Computed substitutions in an antibody Fv against a sulfur relay protein

The target is a TusE/DsrC/DsvC family sulfur relay protein from Pseudomonadota, and the binder is an antibody Fv made of a heavy and a light variable domain.

Target sequence: MSEARATADTLLIEGTEYRLDQGGYLLDSSCWTKGFAEAMAVKESLQLNPEHWQLIEFARNHYFRYDDTPAMRVLVKWTRKQFGNENGNSRYLYRLFPEGPGKQLSLLAGLPKPVSCI

Starting Fv, heavy then light: VH: EVQLVESGGDLVKPGGSLKLSCAASGFTFSDYAMSWVRQTPDKRLEWVATIYRRDTFVYYPDTVKGRFTISRDNAKNTLYLQMSSLKSEDTAMYYCTRGQKKGGALTGAMDYWGQGTSVTVSS VL: NIMMTQSPSSLAVSAGEKVTMNCKSSQSLLFGDDGENYLAWYQQKPGQSPKLLIYWASNRYSGVPDRFTGSGSGTDFTLTISSVQTEDLAVYYCHQGFPRRPWTFGGGTKLEIK

Here is the predicted structure of the unmutated complex.
């Protein structure tokens, strides 16, 4: 587990190089910035709105507390609390993250590949 | 009995490199976040790096970012710190630490510390 | 970075006396998602590595005598030793482990027994 992942790609933003693994996930999460998230959003064909940013912040907070990415059930529950009952569902999350809420959220938040990519 | 035993500390010249190891026993190593913390000669404590259970989720302060790499080998129950571009201010006792968990959450505290390994960076 | 300031830097007391030492952070350590204060206290006896005393501001770590009490919230925290024993001779460090922030330690309070 602890062996370093090989760099498969890089993302260059205003002179700063961000190393990515084969799946496109950030290798060094300590380098994460909002600028990284914005550049990754372009790669993912996403236009980040305030709800995206709140979910990114939640996912990063979650990882540092629980040493794991948030599961879909956790995301749905948090979204219901934060954005209201009508938006507390996976359908809303897929509207925000069409290629998969867990996958795209981890890509944007500079977190490791989720165990369960949805 | 939880044990953390650091090794690899040495005297090195500025600009040099050194790799520290920490042998862990008495607990399921792969279940815990692990950190390095150093104590400088003036007795101040400084966090150096954390590695989480997942193999690539790491965190560093700006003071060592780009120069130090934390890694782990769960099969060998060993934590590592690769240090490069060493400076005189990196002189310290380096401790291997285990992240405390309570109710499934990381508390931010370190509940076990090794005895340390001494690194001196001097010309 | 969150600055951690400890006071006093040193003090000397007689065995049996009550000791209070303080730790102040430059930002709140209260994390809204779980309501916990991410403040820990460590004891380092001469020639030894640090040992965890208190986590989440007020929770005593396993095996720590109940004469050690942590209190406080937000930016102001206190470690109290209700009746100091000779074996409590040590430097005491506060530490913030706030999520997503670089962890930082206070400068320490050295406790001496007269």
């Amino acid at each position: 587990m602890s062996e370093a992942r090989a760099t498969a790609d890089t993302l260059l933003i205003e002179g700063t190089e961000y190393r990515l693994d084969q799946g496109g996930y950030l290798l060094d999460s300590s380098c994460w910035t909002k600028g990284f998230a914005e550049a990754m959003a372009v790669k993912e064909s996403l236009q980040l709105n305030p709800e995206h940013w709140q979910l990114i912040e939640f996912a990063r907070n979650h990882y540092f507390r629980y040493d794991d990415t948030p599961a879909m059930r956790v995301l749905v529950k948090w979204t219901r609390k934060q954005f209201g009952n009508e938006n507390g569902n996976s359908r809303y999350l897929y509207r925000l993250f069409p290629e998969g809420p867990g996958k795209q959220l981890s890509l944007l938040a500079g977190l490791p590949k989720p165990v369960s990519c949805i | 009995e939880v044990q953390l035993v650091e090794s690899g500390g040495d005297l090195v010249k500025p600009g040099g490199s050194l790799k520290l190891s920490c042998a862990a026993s008495g607990f399921t190593f792969s279940d815990y976040a692990m950190s390095w913390v150093r104590q400088t000669p003036d007795k101040r404590l400084e966090w150096v790096a954390t590695i989480y259970r997942r193999d690539t989720f790491v965190y560093y302060p700006d003071t060592v970012k780009g120069r130090f790499t934390i890694s782990r080998d769960n099969a060998k129950n060993t934590l590592y710190l690769q240090m490069s571009s060493l400076k005189s201010e990196d002189t310290a006792m380096y401790y291997c630490t285990r992240g405390q968990k309570k109710g499934g959450a990381l508390t931010g505290a370190m509940d076990y510390w090794g005895q340390g390994t001494s690194v001196t960076v001097s010309s | 970075n969150i600055m951690m300031t400890q006071s006093p830097s040193s003090l000397a007391v007689s065995a049996g006396e009550k000791v209070t030492m303080n730790c102040k952070s430059s930002q709140s350590l209260l994390f809204g998602d779980d309501g916990e204060n991410y403040l820990a206290w460590y004891q380092q006896k001469p020639g030894q590595s640090p040992k965890l005393l208190i986590y989440w501001a007020s929770n005593r770590y396993s095996g720590v005598p109940d004469r050690f009490t942590g209190s406080g919230s937000g930016t102001d925290f206190t470690l109290t030793i209700s009746s100091v024993q000779t074996e409590d001779l040590a430097v005491y460090y506060c530490h913030q482990g706030f999520p997503r922030r670089p962890w930082t330690f206070g400068g320490g309070t050295k406790l001496e027994i007269k």

Residues are numbered sequentially along each chain as shown. Structures and outcomes alike are computed: each result below is a predicted shift in binding, and nothing has been measured.

The site combines target helix residues, among them Ser29, Ser30, Phe58, Arg60, Asn61, Tyr63, Phe64, Arg65 and Tyr66, with loop residues such as Arg5, Leu27, Asp67, Asp68 and Leu111 to Lys113. It is therefore part greasy, part strongly charged. In the starting Fv, the second heavy loop (CDR-H2) covers much of it, while the third heavy loop (CDR-H3) and the light chain meet the Arg60 to Tyr66 stretch.

The opening mutant carries the substitution heavy Arg54Val, in CDR-H2. Its predicted binding is much weaker, and the starting Fv remains the parent. Arg54 forms a salt bridge with target Asp68, lies against Pro112 and hydrogen-bonds to the backbone of Lys113. The model finds no reliable placement for the mutant, so there are no new contacts to compare. A likely reason is that valine, uncharged and nonpolar, can replace neither the salt bridge nor the hydrogen bond.

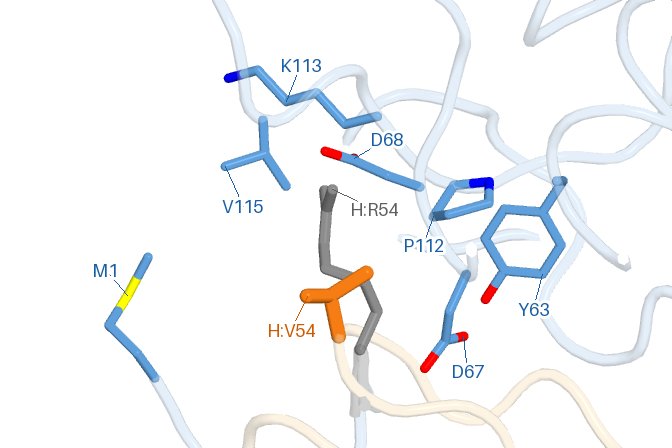
Heavy Arg54Val with target residues Asp68, Pro112 and Lys113 nearby; the old side chain is gray, the new one orange and the target blue. Only one of the repeated predictions is pictured each time, with dashes for its possible hydrogen bonds; the description keeps to bonds found in a majority of the models.

The next mutant pairs heavy Tyr59Phe, in CDR-H2, with light Arg100Glu, in the third light loop. Predicted binding is stronger, and both substitutions pass into the parent. Phe59 keeps the contacts of Tyr59 with target Ser30 and Phe64. Arg100 pairs with target Glu57 and hydrogen-bonds to Asn61, but it also sits close to Arg60, a like charge. Glu100 gives up those two bonds and forms a salt bridge with Arg60 instead. Swapping repulsion for attraction there may help, though the two substitutions are never tested apart.

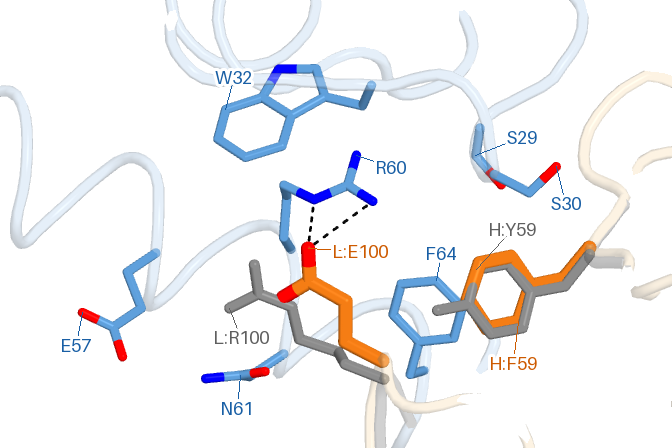
Light Arg100Glu and heavy Tyr59Phe, with target residues Ser30, Glu57, Arg60, Asn61 and Phe64.

Heavy Phe57Leu also falls in CDR-H2. The mutant has much weaker predicted binding, so the parent is unchanged. Phe57 rests against target Ser29, Tyr63, Phe64, Leu111 and Pro112, a largely greasy pocket. No dependable pose emerges with leucine. Leucine is greasy too, so the inference is that this pocket needs the size and flat aromatic face of phenylalanine.

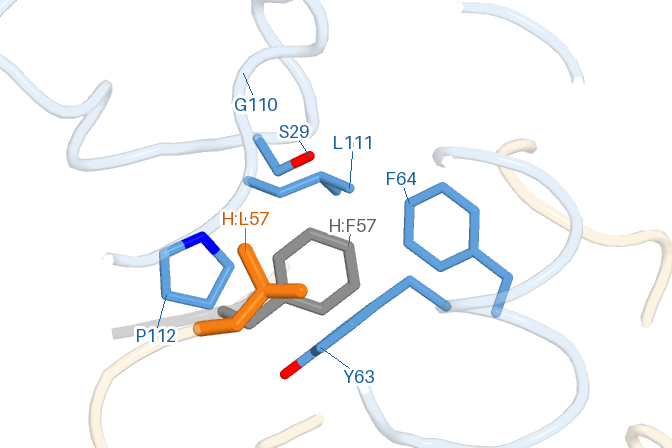
Heavy Phe57Leu beside target residues Ser29, Tyr63, Phe64, Leu111 and Pro112.

Heavy Gly104Asn gives CDR-H3 a polar side chain where there was none. Predicted binding becomes stronger, and Asn104 joins the parent. Gly104 only grazes target Tyr66; Asn104 makes light contact with both Tyr66 and Arg65. The added polar surface may suit this edge, but such slight contacts do not fully explain the gain.

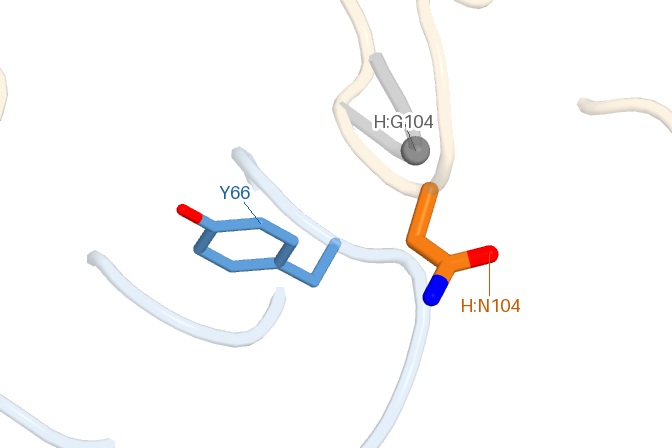
Heavy Gly104Asn next to target residue Tyr66.

Heavy Val58Ser changes the middle of CDR-H2. This mutant is predicted to bind much more weakly, and the parent stands. In the parent, the backbone of Val58 hydrogen-bonds to target Ser29 and Ser30. Ser58 merely brushes Asp28, Ser29 and Ser30, and neighbouring heavy Thr56 loses its contact with Leu27. Serine is smaller and more polar than valine, which probably leaves this stretch of the loop less firmly seated.

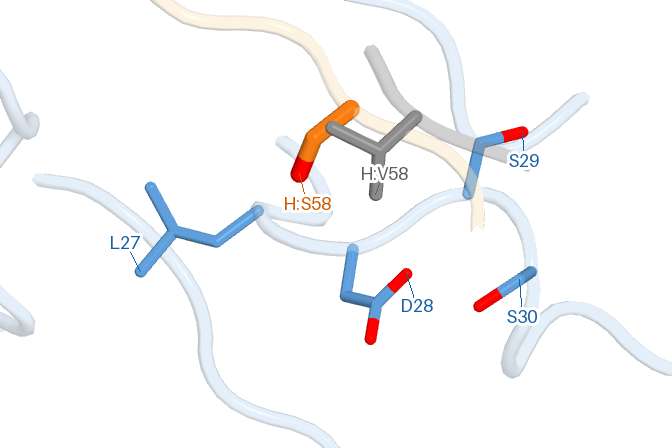
Heavy Val58Ser with target residues Leu27, Asp28, Ser29 and Ser30.

Another double mutant combines heavy Asn104Gly, which restores the original glycine, with light Asp33Glu in the first light loop. Predicted binding is weaker and neither substitution is kept. Gly104 loses the light touch on target Arg65. Glu33 gains a hydrogen bond to Trp78, where Asp33 has only marginal contact with Phe58, Arg65 and Trp78. Heavy Leu106 also loses its contact with Asp67. The new bond evidently does not make up for the rest, and the blame cannot be divided between the two changes.

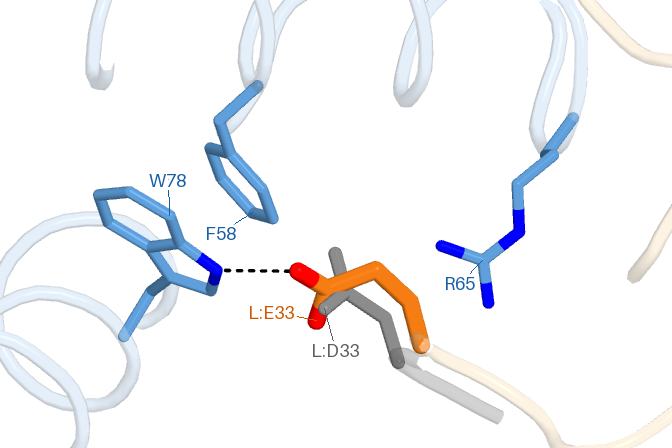
Light Asp33Glu with target residues Phe58, Arg65 and Trp78.

Heavy Tyr52Arg places a positive charge in CDR-H2, near target Asp67. Even so, predicted binding is much weaker, and the parent keeps Tyr52. That tyrosine lies against Phe64 and Asp67; the arginine mutant has no trustworthy pose. Losing an aromatic partner for Phe64 is a plausible cause, and heavy Arg53 already forms a salt bridge with Asp67.

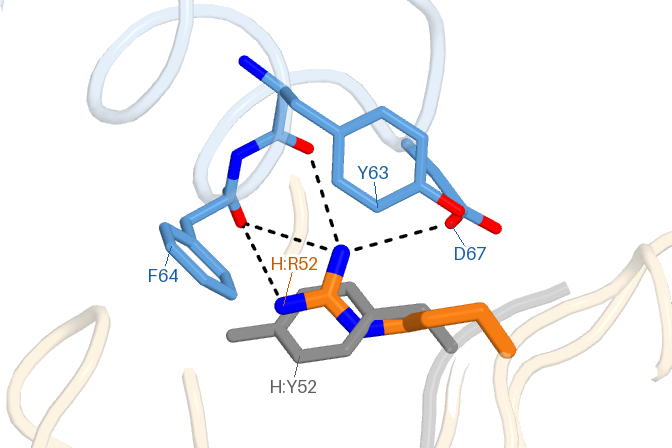
Heavy Tyr52Arg near target residues Tyr63, Phe64 and Asp67.

Heavy Thr56His enlarges a small CDR-H2 residue. For this mutant, predicted binding is much weaker, and Thr56 stays in the parent. Thr56 sits on target Leu27 and shares a backbone-to-backbone hydrogen bond with Ser29. His56 loses that bond and hardly reaches Leu27. Heavy Arg54 also lets go of Pro112 and Lys113, while heavy Arg53 and light Tyr38 gain hydrogen bonds to Tyr66 and Arg65. Histidine's bulk probably shifts the loop.

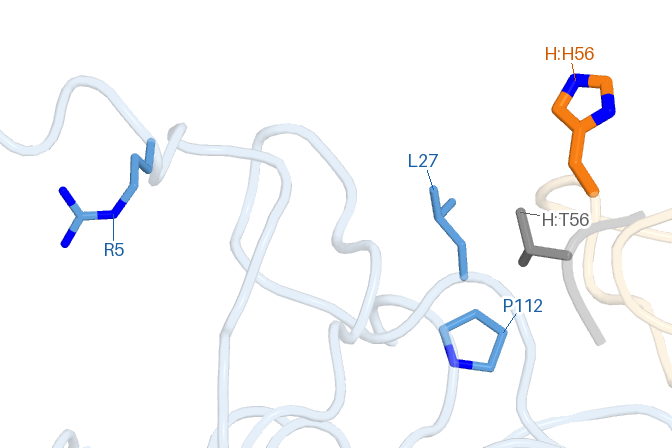
Heavy Thr56His with target residues Arg5, Leu27 and Pro112.

Heavy Leu106Ser shortens a CDR-H3 side chain. Predicted binding is weaker, and leucine is retained. Ser106 preserves the backbone-to-backbone hydrogen bond with target Arg65 and still touches that residue, but contact with Asp67 is gone. Light Asp34 also loses its close packing with Arg65. Serine is probably too small to fill the space.

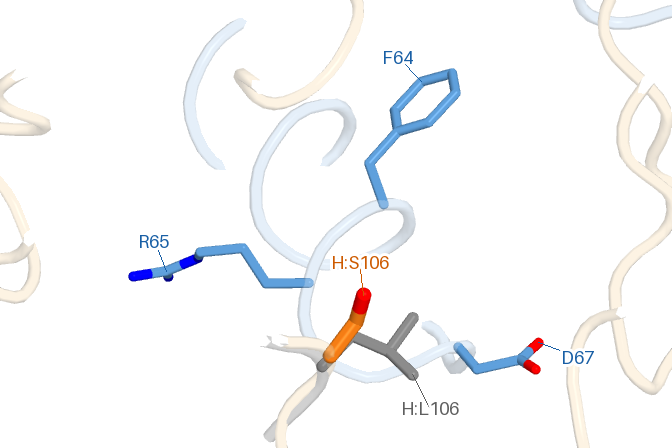
Heavy Leu106Ser with target residues Phe64, Arg65 and Asp67.

Heavy Thr56Ile and heavy Asn104Gly come together in the next mutant. Its predicted binding is much weaker, and the parent carries on without them. Ile56 leaves target Leu27 for Arg5 and loses the backbone bond with Ser29; the backbone bonds of heavy Val58 to Ser29 and Ser30 vanish as well. Gly104 still brushes Arg65 and Tyr66. Isoleucine cannot offer threonine's polar group, which may matter, but the pairing prevents a clean verdict on either substitution.

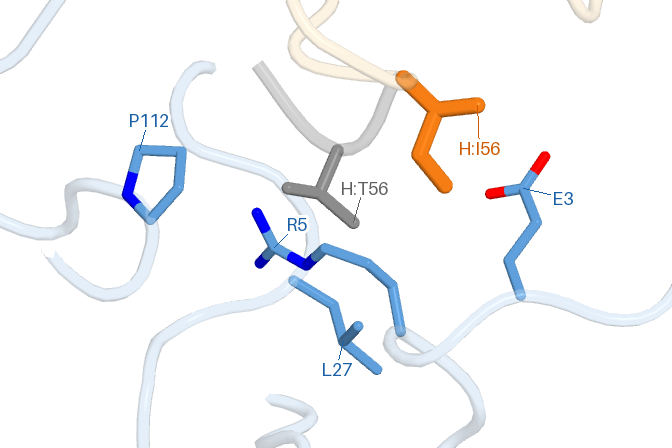
Heavy Thr56Ile with target residues Glu3, Arg5, Leu27 and Pro112.

Heavy Thr56Ala trims the same position to a methyl group. Again the mutant's predicted binding is much weaker, and threonine remains. Ala56 also moves from target Leu27 to Arg5 and drops the backbone bond with Ser29, while heavy Val58 loses its own with Ser30. Arg53 gains a hydrogen bond to the backbone of Tyr66, apparently too little to compensate. Alanine is likely too small to hold the loop's place.

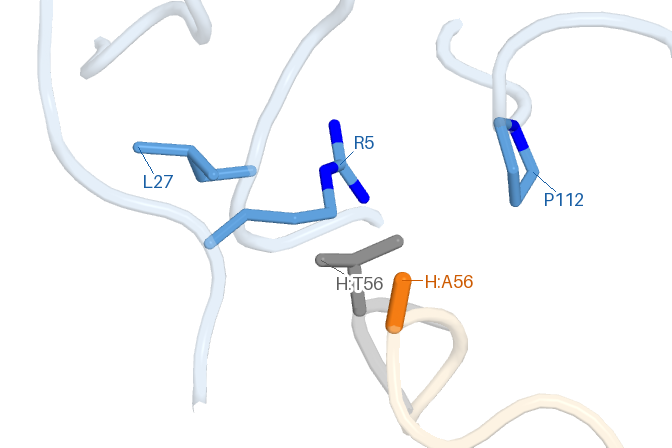
Heavy Thr56Ala with target residues Arg5, Leu27 and Pro112.

Heavy Leu106Tyr returns to CDR-H3 with a larger, aromatic side chain. Predicted binding is stronger, and Tyr106 enters the parent. The listed contacts are the same before and after: the backbone-to-backbone bond with target Arg65, and packing against Arg65 and Asp67. They do not account for the gain, though an aromatic ring often sits well against a positively charged arginine.

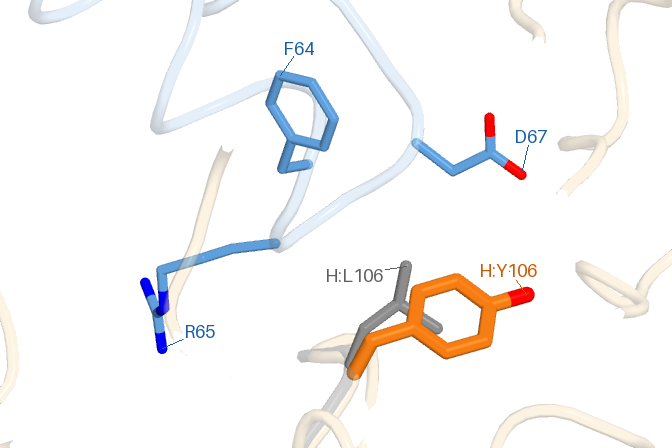
Heavy Leu106Tyr with target residues Phe64, Arg65 and Asp67.

The following mutant joins heavy Asp31Ser, in the first heavy loop, with heavy Thr56Asn. Predicted binding is weaker, leaving the parent as it was. Residue 31 has no lasting contact with the target in either form. Asn56 keeps one backbone hydrogen bond to target Ser29 but loses the backbone-to-backbone one, and trades Leu27 for Arg5. Asparagine is polar like threonine but larger, so size may count here, although Asp31Ser could contribute.

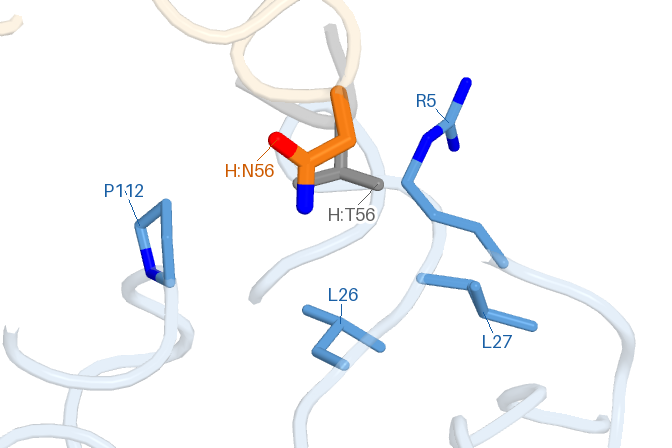
Heavy Thr56Asn with target residues Arg5, Leu26, Leu27 and Pro112.

Heavy Asn104Arg is combined with light Asp33Tyr. The predicted binding of this mutant is much weaker, and the parent holds. Arg104 touches target Arg65 and Tyr66 as lightly as Asn104 does. Tyr33 keeps Phe58 and adds Trp78, but light Pro99 loses its contact with Arg65. A positive charge brought near Arg65 may be unfavourable; which substitution does the harm is unresolved.

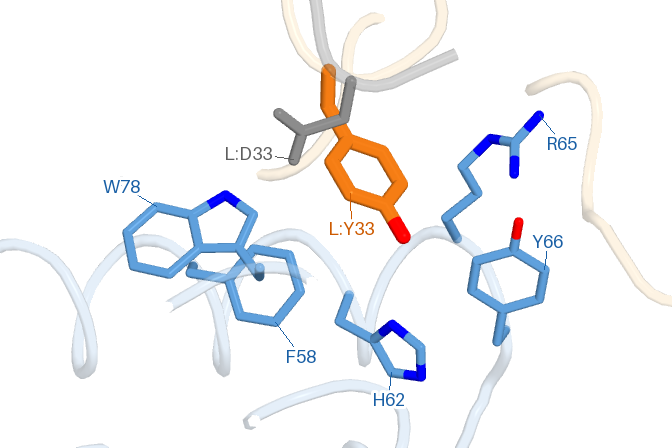
Light Asp33Tyr with target residues Phe58, His62, Arg65, Tyr66 and Trp78.

The best design overall is therefore the parent carrying heavy Tyr59Phe, Gly104Asn and Leu106Tyr with light Arg100Glu. Its predicted binding is far stronger than that of the starting Fv.

Final Fv, heavy then light: VH: EVQLVESGGDLVKPGGSLKLSCAASGFTFSDYAMSWVRQTPDKRLEWVATIYRRDTFVFYPDTVKGRFTISRDNAKNTLYLQMSSLKSEDTAMYYCTRGQKKGNAYTGAMDYWGQGTSVTVSS VL: NIMMTQSPSSLAVSAGEKVTMNCKSSQSLLFGDDGENYLAWYQQKPGQSPKLLIYWASNRYSGVPDRFTGSGSGTDFTLTISSVQTEDLAVYYCHQGFPERPWTFGGGTKLEIK

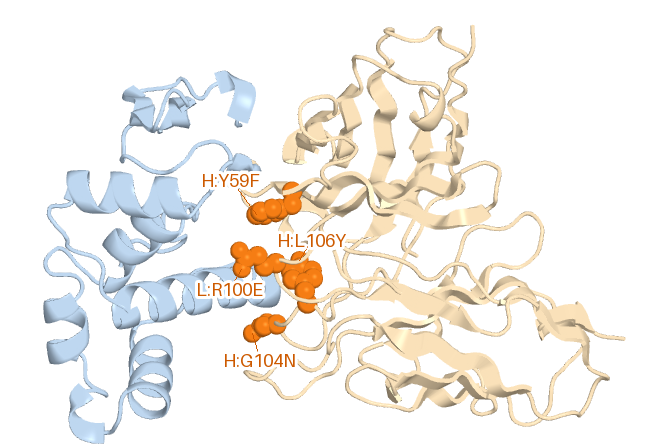
The whole final complex, with the target pale blue, the binder pale orange and the side chains that differ from the start shown as orange spheres.

What the predictions favor is a well-seated heavy CDR-H2. Aromatic residues suit positions 52 and 57, against target Phe64 and its greasy neighbours; arginine at 52 and leucine at 57 both fare badly. Arg54 is best left alone: in the final model it no longer pairs with Asp68, but it still reaches Pro112 and Lys113. Threonine at 56 outdoes histidine and alanine, and probably isoleucine and asparagine, which were tried only in company. Every replacement there loses the backbone-to-backbone bond with Ser29. Valine suits 58 better than serine.

In CDR-H3, position 106 favors tyrosine over leucine, and leucine over serine, beside Arg65 and Asp67. Asparagine at 104 improves on glycine, while arginine there is doubtful. On the light chain, an acidic residue at 100 suits Arg60, though its gain came together with heavy Tyr59Phe. Asp33 is best kept, with the same caution about paired changes. The things to avoid are positive charge crowding Arg60 and Arg65, and changes that loosen CDR-H2 from Leu27, Ser29 and Ser30.